# Stepwise mutation of a nanobody against a carrier domain-containing protein

The target was a carrier domain-containing protein from Lentisphaerota, or possibly one domain of it.

Target sequence: MENPTADQVKAWLLEEISAITGTDAKLIDPSHSLSQNGISSMGFVELLIGISREFKIELLNSELSASDVASIDAFAAKIARTGS

Starting nanobody (numbered sequentially): QVQLQESGGGLVQAGGSLRLSCAASGGTFRLYAMAWFRQAPGKAREFAAGITRAGFTTDYEDSVKGRFTISRDNAKNTMYLQMNSLKPEDTAVYYCAAQRRIYGTGLDDESEYDYWGKGTQVTVSS

Predicted structure:
Amino acid sequence: MENPTADQVKAWLLEEISAITGTDAKLIDPSHSLSQNGISSMGFVELLIGISREFKIELLNSELSASDVASIDAFAAKIARTGS
Amino acid sequence: QVQLQESGGGLVQAGGSLRLSCAASGGTFRLYAMAWFRQAPGKAREFAAGITRAGFTTDYEDSVKGRFTISRDNAKNTMYLQMNSLKPEDTAVYYCAAQRRIYGTGLDDESEYDYWGKGTQVTVSS
Repeated sequence: MENPTADQVKAWLLEEISAITGTDAKLIDPSHSLSQNGISSMGFVELLIGISREFKIELLNSELSASDVASIDAFAAKIARTGS
Repeated sequence: QVQLQESGGGLVQAGGSLRLSCAASGGTFRLYAMAWFRQAPGKAREFAAGITRAGFTTDYEDSVKGRFTISRDNAKNTMYLQMNSLKPEDTAVYYCAAQRRIYGTGLDDESEYDYWGKGTQVTVSS
């Protein structure tokens, strides 16, 4: 499996957030946080499990900083760095 | 509800190659993790290869690793299995299978797959 780029992870995240929240992917603002885009605590857990399965990385036990989750863009970059 | 149809099976000499296709219809293909399982004569069906919804992670049974490549094209609603360096031991009916986005065991767990094709025969002669 190739290591995903931040842009690939971002595209994947937008589709997942759309599926979890029911929001059109084009209405999701990647400069905003997950909660600002409508992801609940349960939705976040679902998202972390999906990340682990899709990218085969262990993010549930990692230490996420406030900056890592401040925006979808930042989160995608963190995921891409963790997978490499 | 997704429906799956395999194609591309056939007779091939040892050392040869085949490419299997699994066409999906009746559902939203990109939401399914997919796999190929195979059943050799007189044996239980076993996992061969699996792929996540977007294709970033794949998994292979040890005996096919390095020889088989699973891939998918979500725009065409199709999964593929490229089989190279085929051996008589690869002779089996090959099934494509799909599972919904489910939290649980990995790609190789047959019990997690709810949708199955009818299978395509692959025969490798020595």

All structures and outcomes were computed rather than measured, with each effect judged by comparing predicted interfaces.

## 1. F56Y/G104A

Binder F56 in CDR2 lay against target M1, P4, Q8, E54 and F55, while G104 in CDR3 grazed target R53. The variant ranked about level with the starting design, which remained the running best. Y56 kept a backbone hydrogen bond to target E54 but lost M1 and P4, and A104 gained a backbone bond to target R53, possibly offsetting that loss.

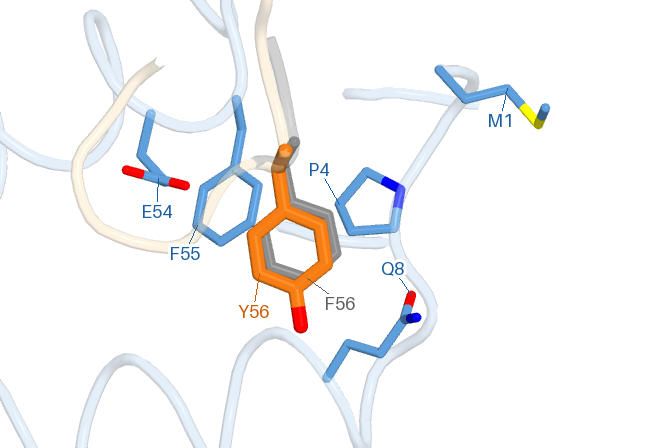
F56Y beside target M1, P4, Q8, E54 and F55, with the old side chain gray, the new one orange and target residues blue. Here and below, any dashes link polar atoms that lie close in one sampled model; the discussion ignores those that don't recur across predictions.

## 2. R53H/Y103W

The binder's own R53, in CDR2, formed a salt bridge with target E16, and Y103 in CDR3 rested on target I49. Computed binding went down, and the pair was dropped. No reliable pose emerged. Histidine, being shorter and mostly neutral, may have been unable to keep the salt bridge.

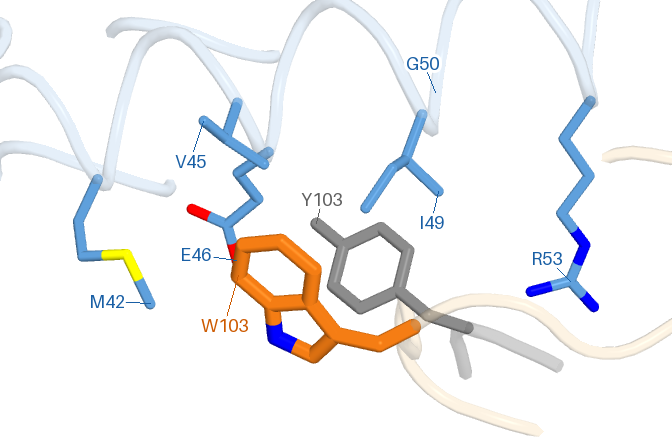
Y103W near target E46, I49 and R53.

## 3. A54F/I102Y

Binder A54 in CDR2 touched target E54 and made a backbone hydrogen bond to it, while I102 in CDR3 made one to target R53. The variant was predicted to bind better and became the running best. F54 kept alanine's contacts and extended onto helical target residues A11, W12 and E15, whereas Y102 only brushed target R53. Binder R30 also met E15. The added aromatic packing was the likelier source of the gain, although it was not isolated.

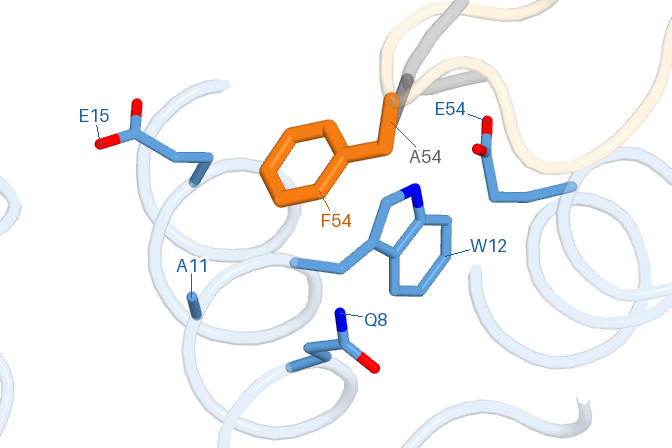
A54F among target A11, W12, E15 and E54.

## 4. A33D/F56Y/G106N

Binder A33 in CDR1 and G106 in CDR3 had no consistent target contact, and F56 packed against target P4, Q8, E54 and F55. Computed binding went up sharply, and all three mutations were carried forward.

D33 formed a salt bridge with target R53, despite lying near the like-charged E54, and N106 added a backbone hydrogen bond to the same arginine. Y56 lost P4. Elsewhere, binder L31, T52 and Y102 gained packing with target A19, R53 and W12, respectively, while binder R101 lost a salt bridge to E16. Since F56Y had brought no evident gain in step 1, fuller engagement of target R53 seemed the better explanation.

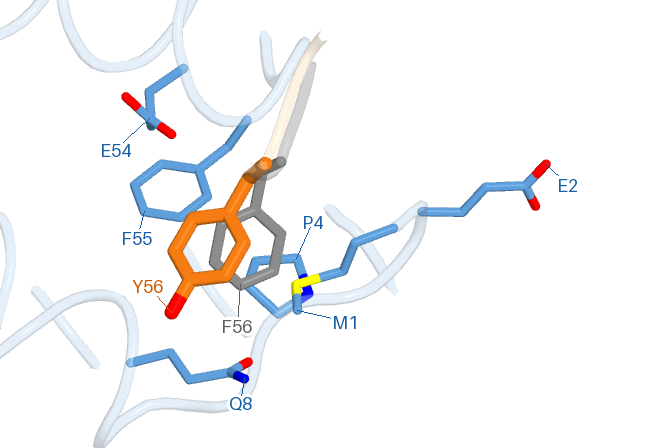
F56Y against target P4, Q8, E54 and F55.

## 5. R101H/Y103I

In CDR3, binder R101 and Y103 made only glancing contact with target E46 and R53, respectively. The variant ranked far lower and was discarded. It could not be placed with confidence, and such light original contacts did not explain so large a drop.

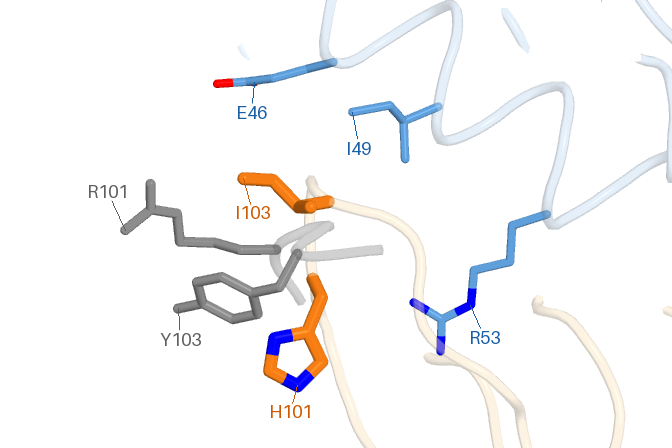
R101H/Y103I near target E46, I49 and R53.

## 6. L31K/F54L

Binder L31 in CDR1 leaned on target E15 and A19, and F54 covered target A11, W12, E15 and E54. This pair was predicted to bind much worse and was not kept. Its pose was uncertain. Lysine put a charge into a packing position and leucine removed a flat ring, so either could have loosened the fit along the target helix.

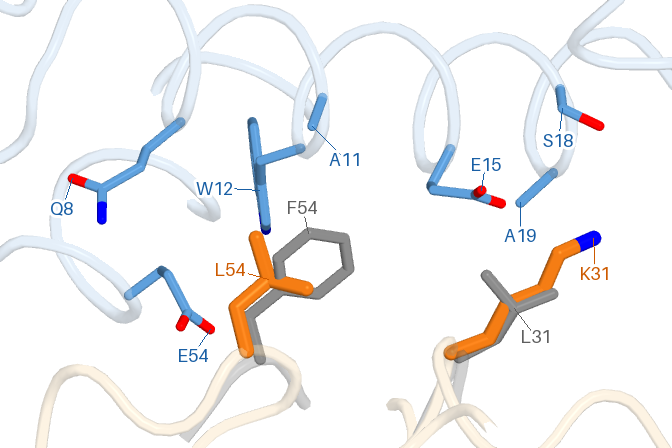
L31K/F54L alongside target A11, W12, E15 and A19.

## 7. R53M/R100K/Y102P

Binder R53 paired with target E16, R100 skimmed target A19, and Y102 packed against target W12, I49, G50 and R53. Computed binding went down steeply, leaving the running best unchanged. M53 met W12 in place of the salt bridge, K100 had no steady partner, and P102 only grazed target R53. Binder N106 and E112 also lost their bonds to that arginine. Lost charge pairing, lost ring packing and proline's constraint on CDR3 could all have contributed.

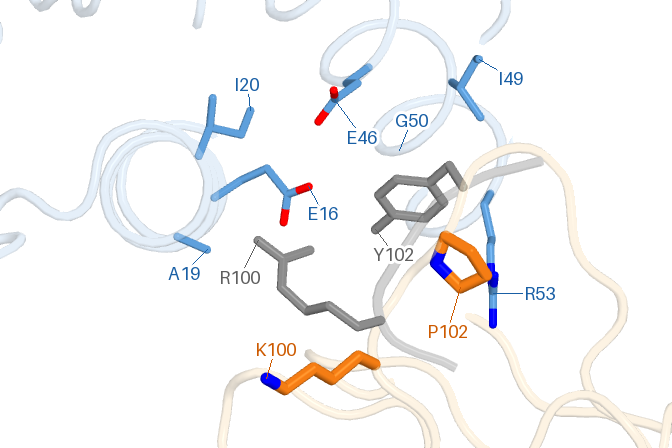
R100K/Y102P with target A19, I49, G50 and R53.

## 8. G55V/Y102L

Binder G55 in CDR2 made a backbone hydrogen bond to target E54, and Y102 spanned target W12, I49, G50 and R53. The variant ranked much lower and was set aside. No dependable pose was found. Valine may have strained a backbone shape suited to glycine, or leucine may have covered too little of the tyrosine's site.

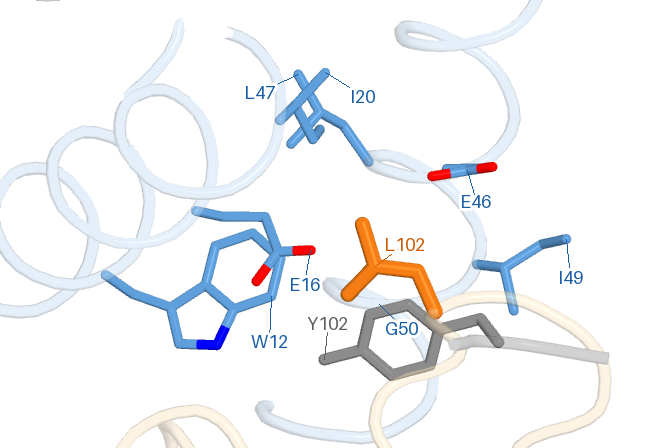
Y102L, laid onto the earlier design's pose, near target W12, I49 and G50.

## 9. T52F/G104E

Binder T52 in CDR2 sat against target R53 and E54 and hydrogen-bonded to the latter, while G104 made a backbone bond to target R53. Predicted to bind far worse, the variant was rejected. Its placement was unresolved. Phenylalanine lacks threonine's hydroxyl, and both larger side chains may have crowded the target arginine.

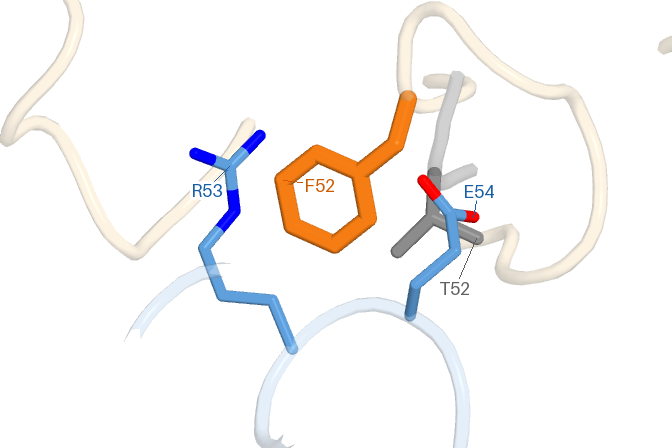
T52F beside target R53 and E54.

## 10. Q99W/T105S/L107E

In CDR3, binder Q99 hydrogen-bonded to target R53, which T105 and L107 touched lightly. Computed binding went down, and none of the three was retained. W99 replaced the hydrogen bond with packing, while S105 and E107 stayed marginal. Binder T52 and G104 lost contacts with target R53, and F54 with target E54, although binder D59 gained a salt bridge to target K56. The bulky indole may have displaced its neighbours.

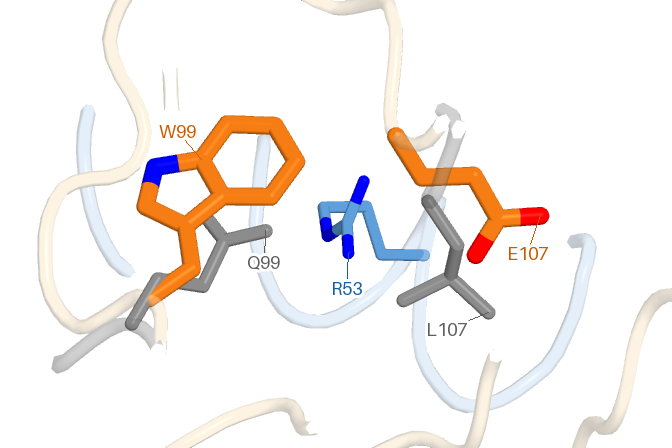
Q99W/L107E around target R53.

## 11. D33Y/L107I

Binder D33 held a salt bridge with target R53, and L107 lay at that arginine's edge. The variant ranked far below the running best, which was kept. No pose was trustworthy enough to supply new contacts, but removal of the charge pair was a plausible cause.

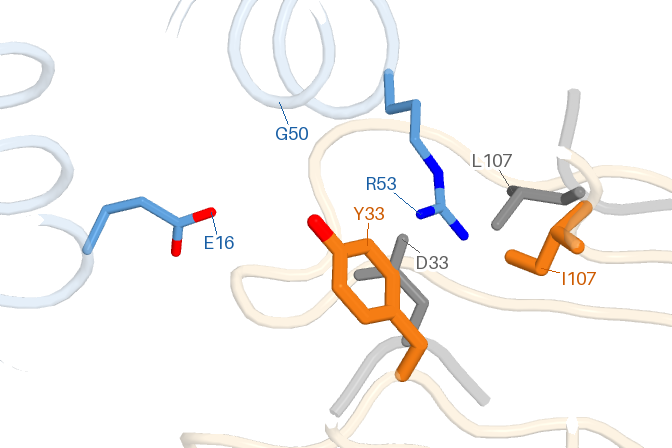
D33Y/L107I near target E16, G50 and R53.

## 12. L31F/D33T

Both mutations fell in CDR1, where L31 rested on target E15 and A19 and D33 paired with target R53. Computed binding went down markedly, and the pair was dropped. F31 only skimmed E15, T33 scarcely reached the arginine, and binder F54 lost its packing against target E54. Together with step 11, this suggested a need for the carboxylate at position 33, though neither step changed it alone.

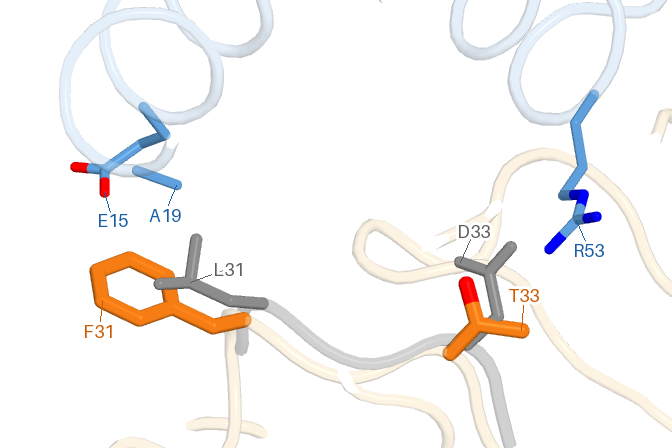
L31F/D33T with target E15, A19 and R53.

## 13. L31Q/F54Y/E112S

Binder L31 and F54 lined the target helix between A11 and A19, and E112 in CDR3 formed a salt bridge with target R53. The variant was predicted to bind far worse and went no further. Q31 kept only faint contacts, Y54 stopped packing against target A11 and E54, and S112 had no steady partner. Binder Y102 also left target W12. Poorer packing probably contributed, but could not be separated from the lost bridge.

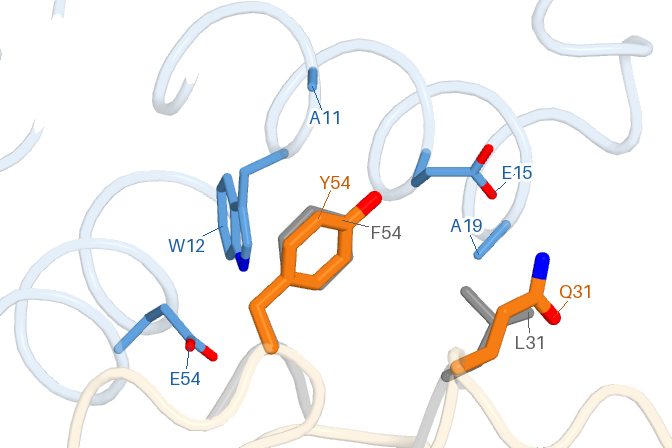
L31Q/F54Y beside target A11, W12, E15 and A19.

## 14. T105I/E112D

Binder T105 brushed target I49, S52 and R53, while E112 paired with that arginine. The variant ranked higher and became the running best. I105 made a backbone hydrogen bond to target R53, whereas the shorter D112 had no consistent contact. The salt bridge from position 112 thus appeared dispensable here. Isoleucine may have favored a loop shape that allowed the new bond, but neither mutation was tested alone.

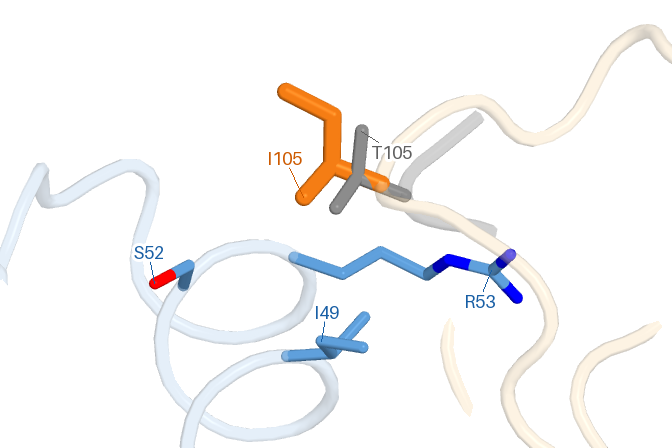
T105I next to target I49, S52 and R53.

## 15. G104Y/L107I

Binder G104 made a backbone hydrogen bond to target R53, and L107 now packed against that residue. Computed binding went far down, so neither mutation was kept. Y104 merely grazed the arginine, and I107 lost steady contact. Binder Q99, R101 and Y102 lost interactions with target R53, E46 and W12, respectively, and the R53 residues of the two chains came close. Because alanine had seemed tolerable at 104 in step 1, tyrosine's bulk may have rearranged CDR3.

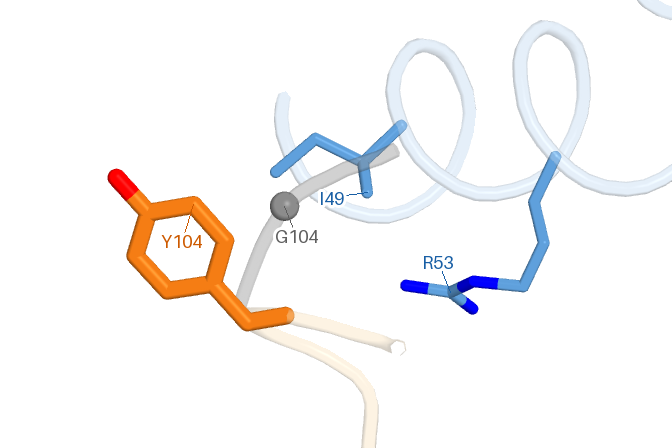
G104Y beside target I49 and R53.

## 16. Q99E/R100Q/L107M

Binder Q99 hydrogen-bonded to target R53, L107 packed against it, and R100 now formed a salt bridge with target E16. Computed binding was essentially unchanged, and the running best stood. E99 formed a salt bridge with target R53 and M107 preserved the packing, but Q100 lost E16 and binder R30 lost its bridge to target E15. The gain and losses may have cancelled.

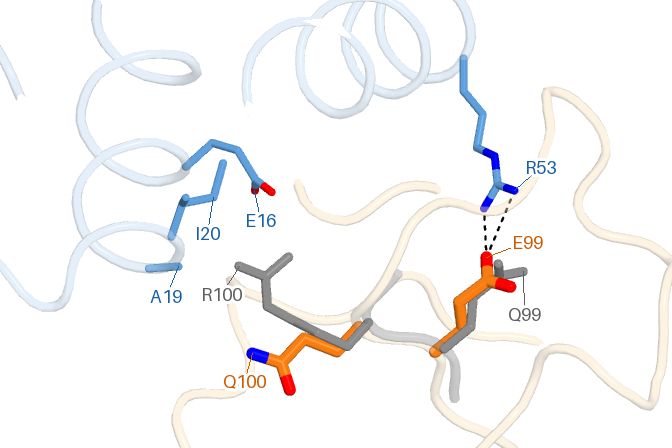
Q99E/R100Q near target E16, A19, I20 and R53.

## 17. G55S/Q99E

Binder G55 made a backbone hydrogen bond to target E54, and Q99 bonded to target R53. The variant ranked lower and was not adopted. S55 kept the backbone bond and E99 again formed a salt bridge, but binder I105 lost its bond to target R53. Since Q99E had been part of a neutral change in step 16, loss of glycine was the likelier cause, consistent with step 8.

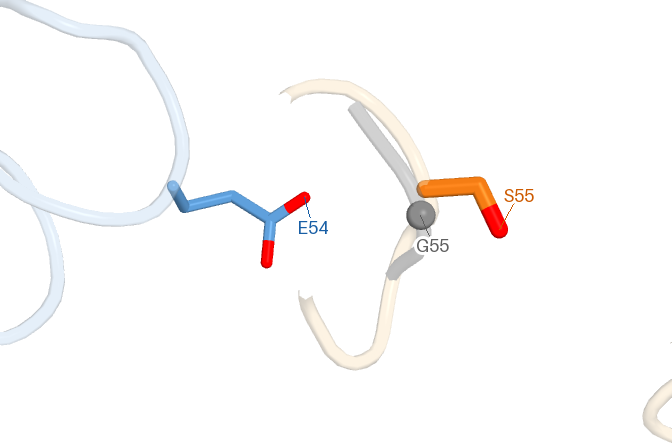
G55S beside target E54.

## Final design and what the predictions favor

The best design came from step 14 and carried A33D/A54F/F56Y/I102Y/T105I/G106N/E112D. It was predicted to bind far better than the starting nanobody, with a moderately confident interface.

Final sequence: QVQLQESGGGLVQAGGSLRLSCAASGGTFRLYDMAWFRQAPGKAREFAAGITRFGYTTDYEDSVKGRFTISRDNAKNTMYLQMNSLKPEDTAVYYCAAQRRYYGINLDDESDYDYWGKGTQVTVSS

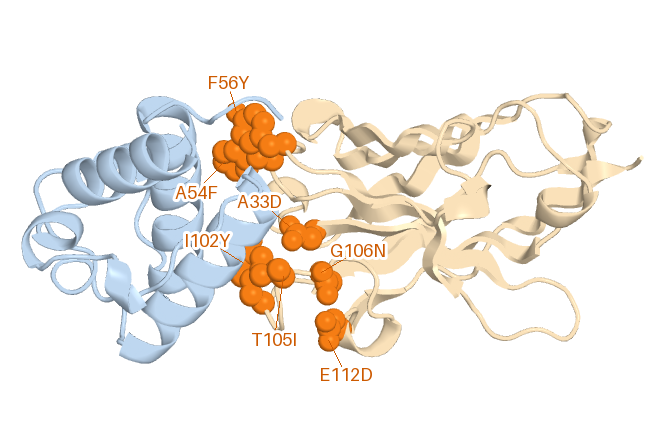
The whole final complex, with the target pale blue, the binder pale orange and side chains that differ from the start as orange spheres.

The predictions favor a binder that surrounds target R53 and E54. For the arginine, this means an aspartate at binder position 33, a hydrogen-bond acceptor at 99, leucine or perhaps methionine at 107, and backbone bonds from 104 to 106. For E54, it means a small hydrogen-bonding residue at binder position 52 and a run of backbone bonds along CDR2.

Around this core, they favor aromatic packing: binder F54 over target A11, W12 and E15, tyrosine or phenylalanine at 56 against target Q8 and F55, and Y102 between target W12 and I49. Leucine suits binder position 31, beside target A19. Binder arginines at 30, 53, 100 and 101 complement the target's acidic E15, E16 and E46.

They disfavor bulky side chains at binder positions 52, 99 and 104, replacement of G55, L31 or F54, nonaromatic substitutes for Y102, and removal of the charge at 33 or 53. Because every step combined mutations, these single-position preferences remain inferences.